# Refining a helical minibinder against trigger factor

A phenylalanine near the end of a helix is the landmark of this site on trigger factor, a chaperone, from an unclassified Marinobacter. The starting design, an 82-residue minibinder, approached it with its second and third helices.

Target, possibly a single domain: MKVKLKDELTITERVAEAKAKAAEQAREIDHIELTQAEILKLAGELNFEPFLQGVSTNIIRKVFNNQKVEMNLLDLRVVYNPEE

Starting binder: SADEYIREKRREGREMLRRRGVSPRIIEAAIREDDALIRALREDQREKGSSEREFLAFLKRNEELFRLYLILVSERLRRQAQ

Backbone model:
Amino acid sequence: MKVKLKDELTITERVAEAKAKAAEQAREIDHIELTQAEILKLAGELNFEPFLQGVSTNIIRKVFNNQKVEMNLLDLRVVYNPEE
Amino acid sequence: SADEYIREKRREGREMLRRRGVSPRIIEAAIREDDALIRALREDQREKGSSEREFLAFLKRNEELFRLYLILVSERLRRQAQ
Repeated sequence: MKVKLKDELTITERVAEAKAKAAEQAREIDHIELTQAEILKLAGELNFEPFLQGVSTNIIRKVFNNQKVEMNLLDLRVVYNPEE
Repeated sequence: SADEYIREKRREGREMLRRRGVSPRIIEAAIREDDALIRALREDQREKGSSEREFLAFLKRNEELFRLYLILVSERLRRQAQ
């Protein structure tokens, strides 16, 4: 018997799993909170295009400046709350 | 100084992308976008009244986030070149 461990899930996959779990409980997700790194990773998974087309750095600048970000991604309200 | 730190991190970033198989053309394009972000952040910090010493500390505090940004930008540029 060989055991193969799964690769780390993408942010997109983790969100899909959370949606499925909430649906199993007849619940809806209000929002998700992501860290600075998770926001950047999600942006990369989405090719930066949905949010940065034409104005390339605005949300990224807010993340680096430790400013609250709130946006709609993957049909969910996605939030970054500043860290202390 | 912040300028010395930025030059060193640019060198390290180029080498890291080179090891990841990124072409020289894409490396330079990614570095240009990273430089544009850093310049914008420098202006943001200056508008808040931050010193150059505080800006250097900001760069160091976010070193891994900048590294991640550079990787992600380079990956986007490679996909766009196809």

Every structure and effect on binding described here was computed, and none was measured. Each mutant carried substitutions in the binder and was compared with the working design, the best found up to that point.

## Around the target's Arg61 and Phe64

The first mutant combined Ala40Glu, Asp44Glu and Lys48Arg. Ala40 had rested against target Arg61, Asp44 had formed a salt bridge with that arginine and a hydrogen bond to Asn65, and Lys48 had only grazed the target. Predicted binding was far weaker. The binder shifted, Glu40 took over the salt bridge, Glu44 merely brushed Asn65, and Arg48 found no steady partner. Relocating the ion pair may have disturbed the surrounding fit.

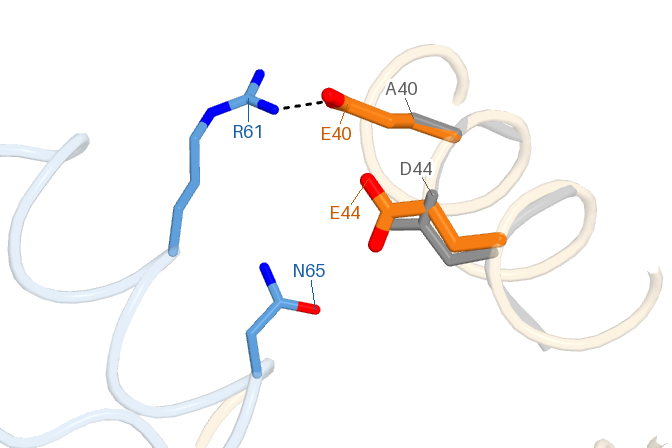
Asp44Glu and Ala40Glu near Arg61 and Asn65, with the old binder overlaid on the new pose, old side chains gray, new ones orange and target residues blue. Each close-up shows one of several predicted models, with close polar atoms joined by dashes; the text goes by what most predictions agree on, which may be fewer bonds.

Next came Phe58Met, Asn62Gln and Leu65Trp. Phe58 had leaned on target Phe64, Asn62 had skimmed the surface, and Leu65 had nestled among target Gln36, Ala37, Leu40 and Phe64. This mutant was predicted to associate far less readily. No reliable pose emerged, perhaps because tryptophan crowded the leucine's niche.

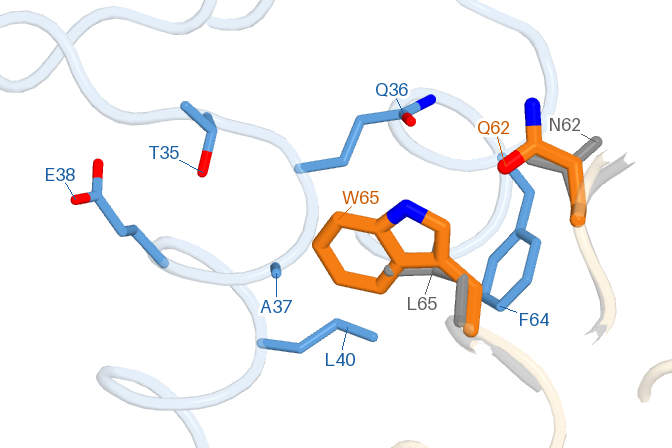
Leu65Trp and Asn62Gln, placed in the earlier pose near target Gln36, Leu40 and Phe64.

## The third helix and the target's Leu40

Ala40Glu, Leu68Glu and Leu72Gln replaced the alanine beside target Arg61 and a pair of leucines on target Leu40. Leu68 had also touched target Ala37 and Lys41, and Leu72 had reached Phe48. The mutant was dropped, with far poorer predicted binding. Its placement was uncertain; polar groups pay to shed water, and this largely nonpolar patch probably offered little in return.

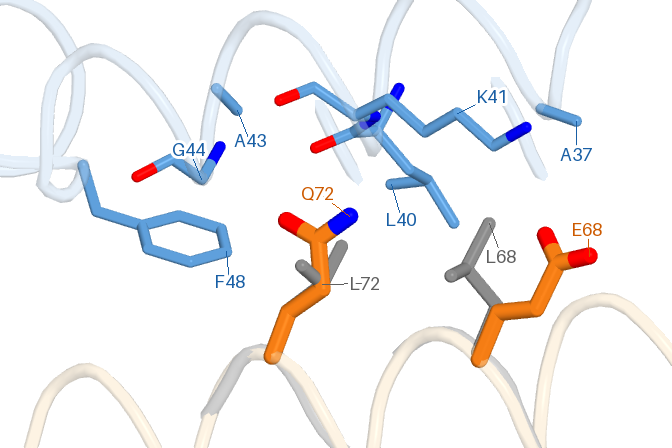
Leu72Gln and Leu68Glu, placed in the earlier pose near target Leu40, Lys41 and Phe48.

Leu41Phe, Leu65Lys and Leu72Lys altered the leucine against target Arg61 and Phe64, along with two that covered target Leu40. With these substitutions, the complex was expected to form far less readily. It had no dependable geometry, and the lysines may have brought unpaired charge into the interface.

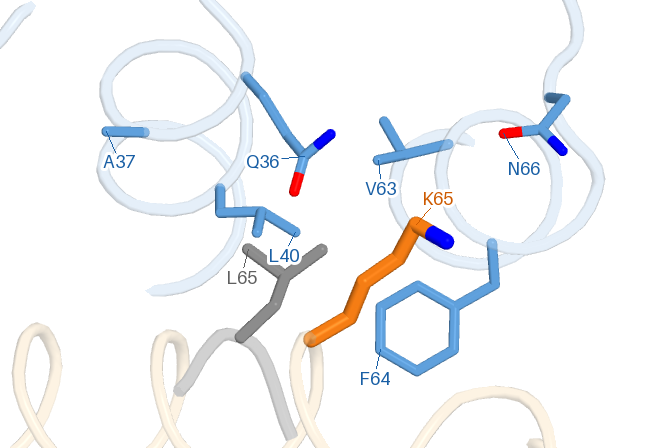
Leu65Lys near target Gln36, Leu40 and Phe64.

Gln45Ser, Leu65Lys and Leu68Val changed a glutamine hydrogen-bonded to target Asn65 and the leucines over target Ala37 and Leu40. The mutant probably bound much worse, by prediction. No convincing pose was found, though serine and valine may have been too short to preserve the old contacts.

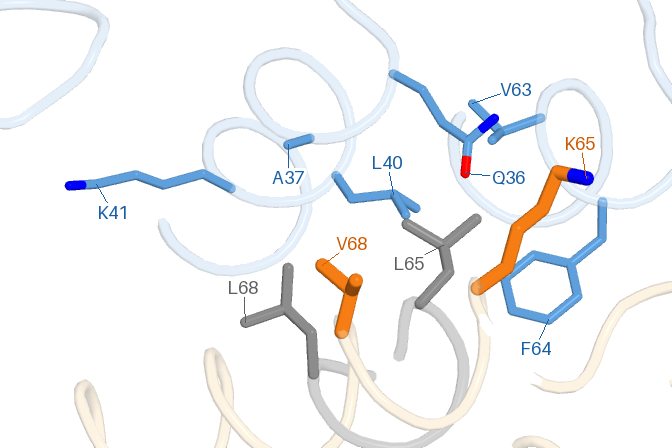
Leu65Lys and Leu68Val near target Ala37, Leu40 and Phe64.

Gln45Arg, Glu64Asp and Leu68Glu revisited that glutamine and Leu68, together with a glutamate that had no steady target contact. The predicted advantage went heavily to the working design. The mutant could not be placed with confidence, and lost nonpolar packing at position 68 was one possible cause.

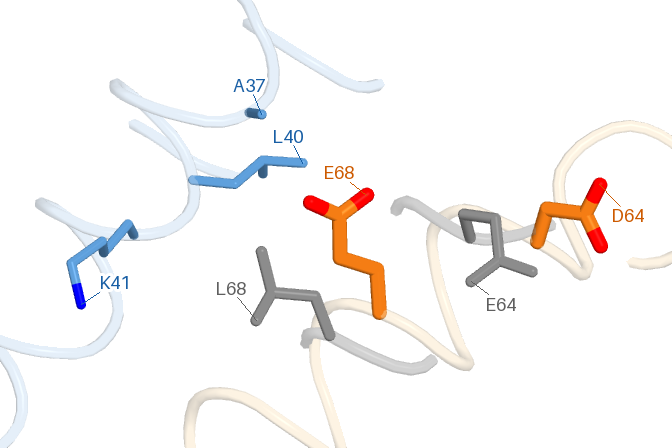
Leu68Glu and Glu64Asp near target Ala37, Leu40 and Lys41.

## Toward the target's Phe48

Phe58Tyr, Leu68Glu and Arg76Leu changed the ring on target Phe64, the leucine over Ala37 and Leu40, and an arginine lying on Phe48. Predicted binding was lower. Tyr58 hydrogen-bonded to the backbone of Phe64, and Leu76 settled against target Asn47, Phe51 and Leu52. However, Glu68 hardly reached the target and binder Leu72 lost Phe48, which may have outweighed those gains.

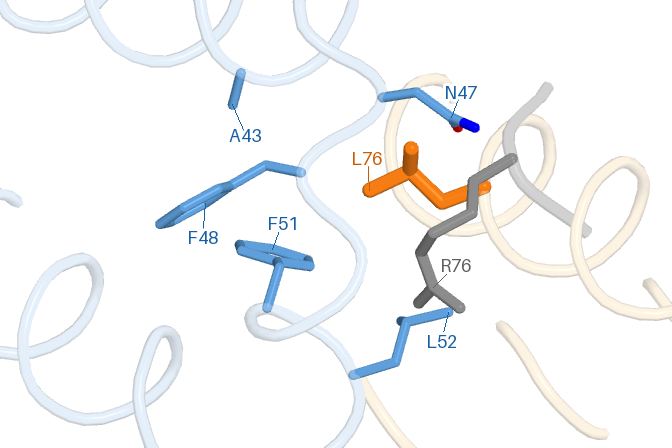
Arg76Leu near target Asn47, Phe48, Phe51 and Leu52.

Ala40Leu, Arg76Ser and Gln80Ser replaced the alanine on target Arg61, the arginine on Phe48 and a glutamine without a steady partner. This mutant was predicted to associate more readily and became the working design, carrying all three substitutions forward. Binder Leu40 stayed on Arg61, Ser76 still touched Phe48, Ser80 remained free, and Leu72 gained target Lys41. Leucine may have covered the arginine's hydrocarbon stem better, but no substitution was tested alone.

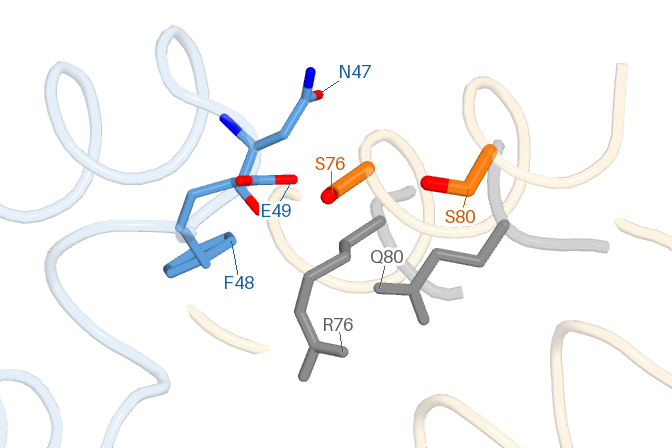
Arg76Ser and Gln80Ser near target Asn47, Phe48 and Glu49.

Leu41Ile, Leu72Val and Val73Ala followed. Leu41 had touched target Arg61 and Phe64, Leu72 had spanned target Leu40, Lys41 and Phe48, and Val73 had met Phe48. Predicted to bind worse, the mutant was set aside. In its shifted pose, Ile41 kept only Phe64, Val72 moved to target Leu52, Ser56, Thr57 and Ile60, and Ala73 grazed Thr57. The smaller side chains may have let the helix slide, at the cost of binder Asp44's salt bridge.

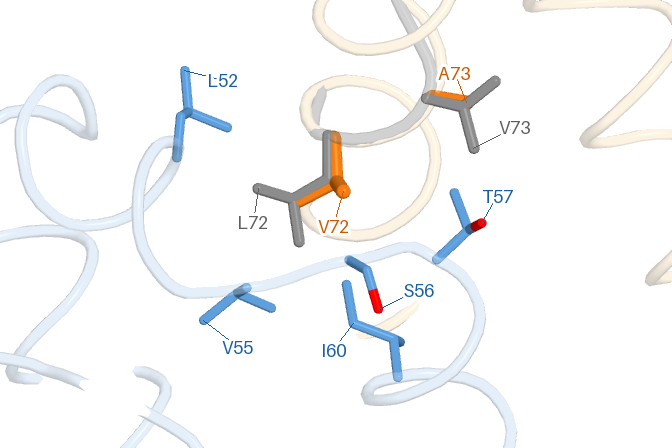
Leu72Val and Val73Ala near target Leu52, Thr57 and Ile60, with the old binder overlaid on the new pose.

## Where both helices meet the target

Leu40Met, Lys48Phe and Phe58Gln changed residues that had rested on target Arg61, brushed Asn65 and leaned on Phe64, respectively. The complex was now expected to form much less readily. The pose moved, with Met40 on target Thr57 and Arg61, Phe48 on target Asn65, and Gln58 on Phe64. Binder Leu37 lost Phe64 and Gln45 lost its hydrogen bond, but other contacts formed, leaving the size of the decline unexplained.

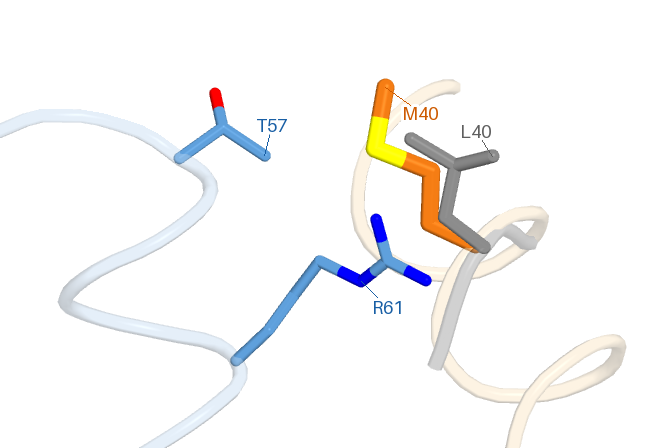
Leu40Met near target Thr57 and Arg61, with the old binder overlaid on the new pose.

Leu37Val, Phe58Met and Val73Pro altered a leucine on target Ile60 and Phe64, the ring on Phe64, and the valine on Phe48. The prediction was that this mutant probably bound far worse. No trustworthy pose resulted; proline, lacking a backbone hydrogen-bond donor, may have bent the third helix.

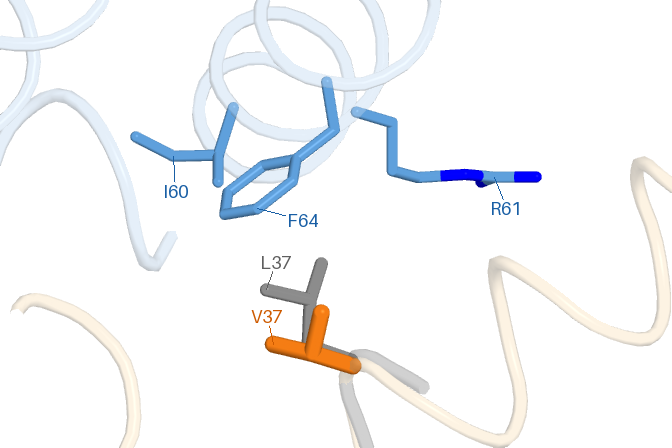
Leu37Val, placed in the earlier pose near target Ile60, Arg61 and Phe64.

Asp44Gln, Phe66Ile and Ser76Trp replaced the partner of target Arg61 and Asn65, another ring on Phe64, and the serine on Phe48. The computed comparison strongly favored the working design. The mutant's position was unresolved, but neutral glutamine could not have kept the salt bridge, which may have contributed.

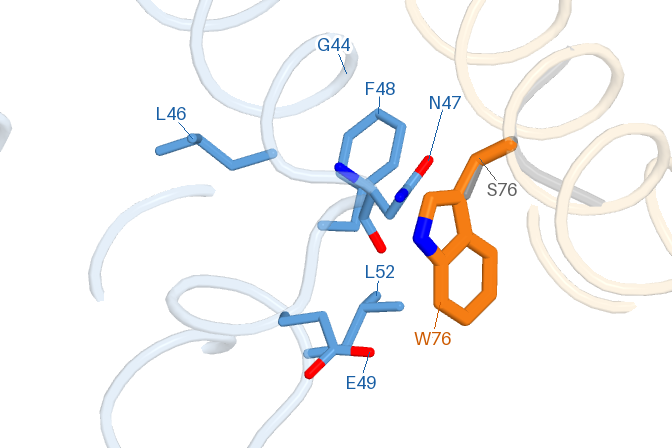
Ser76Trp, placed in the earlier pose near target Asn47, Phe48 and Glu49.

Leu41Phe, Leu68Tyr and Ser76Ala changed side chains on target Arg61 and Phe64, on Ala37, Leu40 and Lys41, and on Phe48, respectively. Predicted binding fell sharply. No pose was credible, possibly because rigid rings fitted poorly where leucines had been.

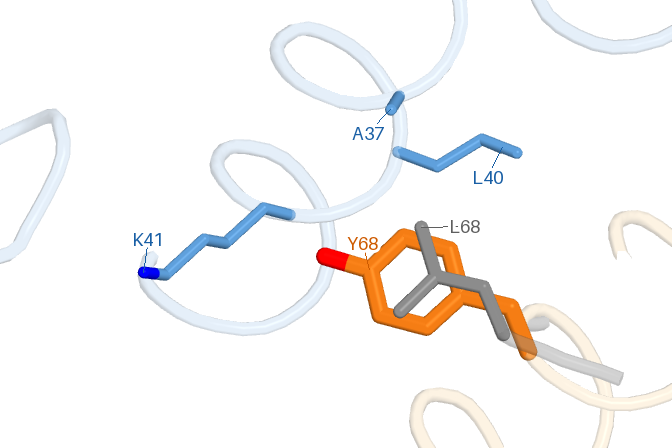
Leu68Tyr near target Ala37, Leu40 and Lys41.

Leu37Phe, Leu40Asp and Leu68Met replaced the leucines on target Ile60 and Phe64, on Arg61, and on Ala37, Leu40 and Lys41. This mutant was expected to associate far less readily. Without a reliable pose the cause stayed unclear, although a nearby arginine was evidently no guarantee that adding an acid would help.

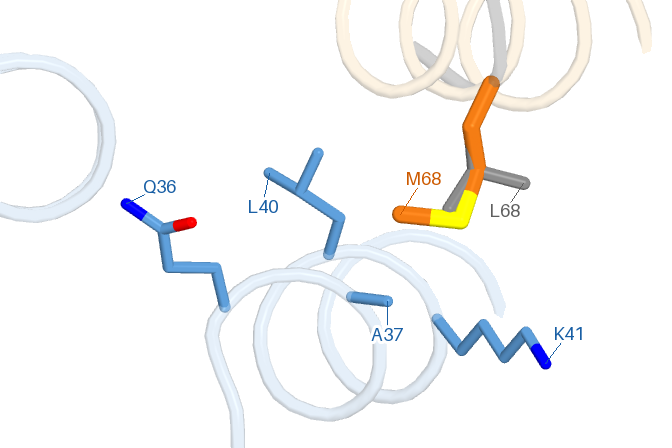
Leu68Met, placed in the earlier pose near target Ala37, Leu40 and Lys41.

## From the target's Gln36 to its Phe48

Leu65Arg, Val73Leu and Ser76Arg changed the leucine among target Gln36, Ala37, Leu40 and Phe64, and the valine and serine on Phe48. With better predicted binding, this mutant was kept whole as the working design.

The pose shifted. Arg65 hydrogen-bonded to target Gln36, Asn66 and the backbone of Val63 while lying against Phe64. Leu73 stayed on Phe48, and the restored Arg76 lay along target Glu45 and Phe48 and formed a salt bridge with Glu49. Binder Glu33 gained target Asn47 and Phe48, while the hydrogen bonds to target Asn65 disappeared. Arginine's branched tip can bridge more partners than lysine's, which might explain the contrast with the Leu65Lys mutants, although the accompanying substitutions also differed.

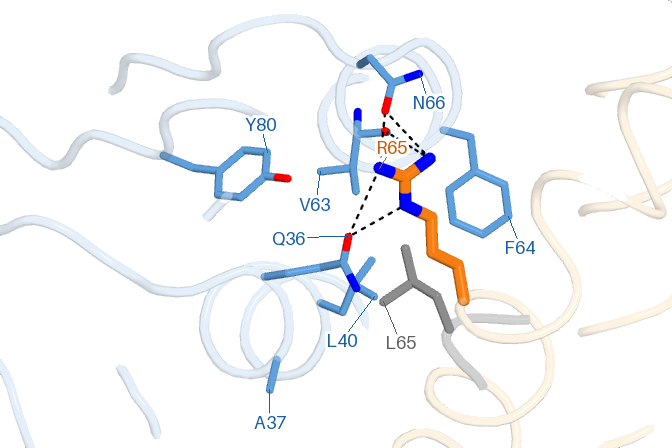
Leu65Arg near target Gln36, Val63, Phe64 and Asn66.

Lys48Pro, Phe66Asn and Tyr69Met altered a lysine grazing target Asn65, a ring on Phe64, and a tyrosine spread across target Leu40, Ala43, Gly44 and Ile60. The complex was predicted to form far less readily. No firm pose appeared; lost aromatic packing and a proline within a helix were both plausible causes.

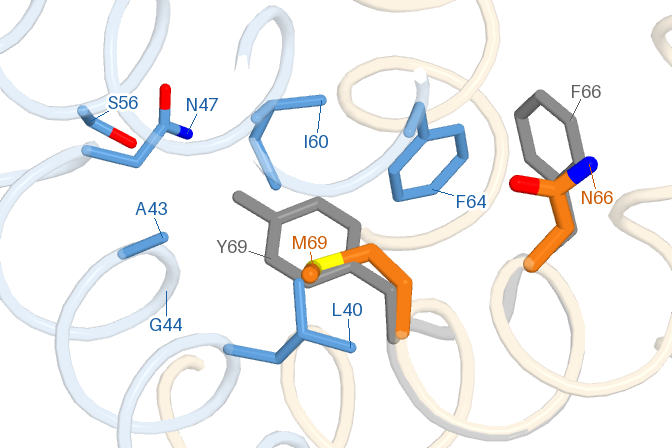
Tyr69Met and Phe66Asn, placed in the earlier pose near target Leu40, Ile60 and Phe64.

Glu33Leu, Arg65Tyr and Tyr69Phe replaced the glutamate on target Asn47 and Phe48, the arginine linking Gln36, Val63 and Asn66, and the same broadly packed tyrosine. By prediction, this mutant probably bound much worse. Its placement was doubtful, and the loss of hydrogen bonds from positions 33 and 65 may have been responsible.

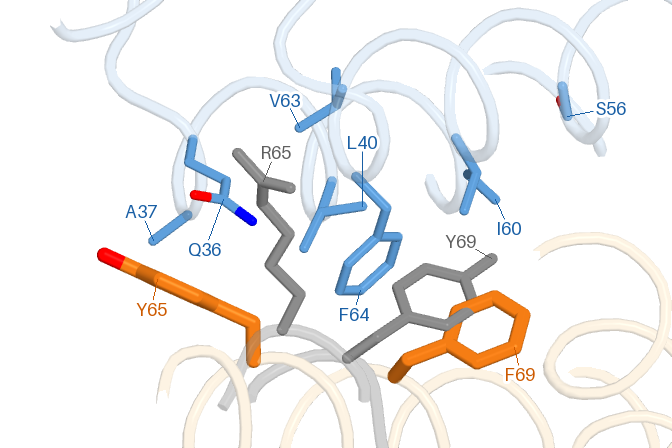
Arg65Tyr and Tyr69Phe near target Gln36, Leu40, Ile60 and Phe64.

## The interface as a whole

The best design was the Leu65Arg, Val73Leu and Ser76Arg mutant, which also inherited Ala40Leu and Gln80Ser; position 76 had returned to its original arginine. It had a confidently modelled interface and far better predicted binding than the start.

Final binder: SADEYIREKRREGREMLRRRGVSPRIIEAAIREDDALIRLLREDQREKGSSEREFLAFLKRNEERFRLYLILLSERLRRSAQ

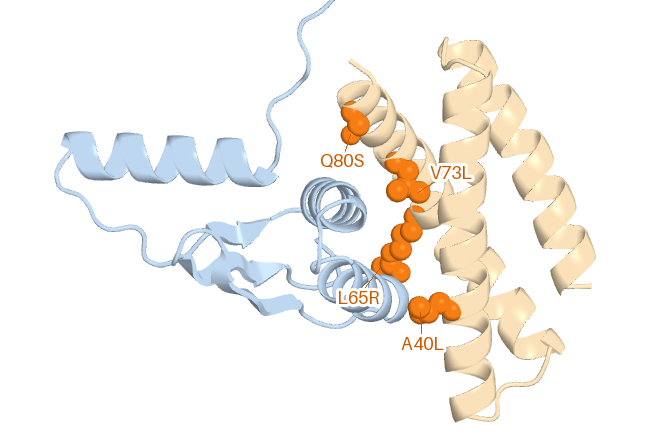
The final complex, with the target pale blue, the binder pale orange and side chains that differ from the start as orange spheres.

The predictions favored nonpolar cover across the middle of the site. Binder Leu41, Phe58 and Phe66 gathered around target Phe64, and Leu37 met Ile60. Binder Leu68, Tyr69 and Leu72 covered target Leu40, while Leu73 and Leu77 met target Phe48. Beside target Arg61, the favored pairing was leucine at binder position 40 and aspartate at 44.

At the edges, the predictions favored polar side chains with partners in reach: binder Arg65 with target Gln36, Val63 and Asn66, Arg76 with Glu49, Arg79 with Glu13, and Glu33 with Asn47.

They disfavored mutants with charge at binder position 68 or 72, acids at 40, rings at 37, 41, 65 or 68, shortened central leucines, or prolines within helices. Because substitutions always came in groups, these preferences remained inferences about individual positions.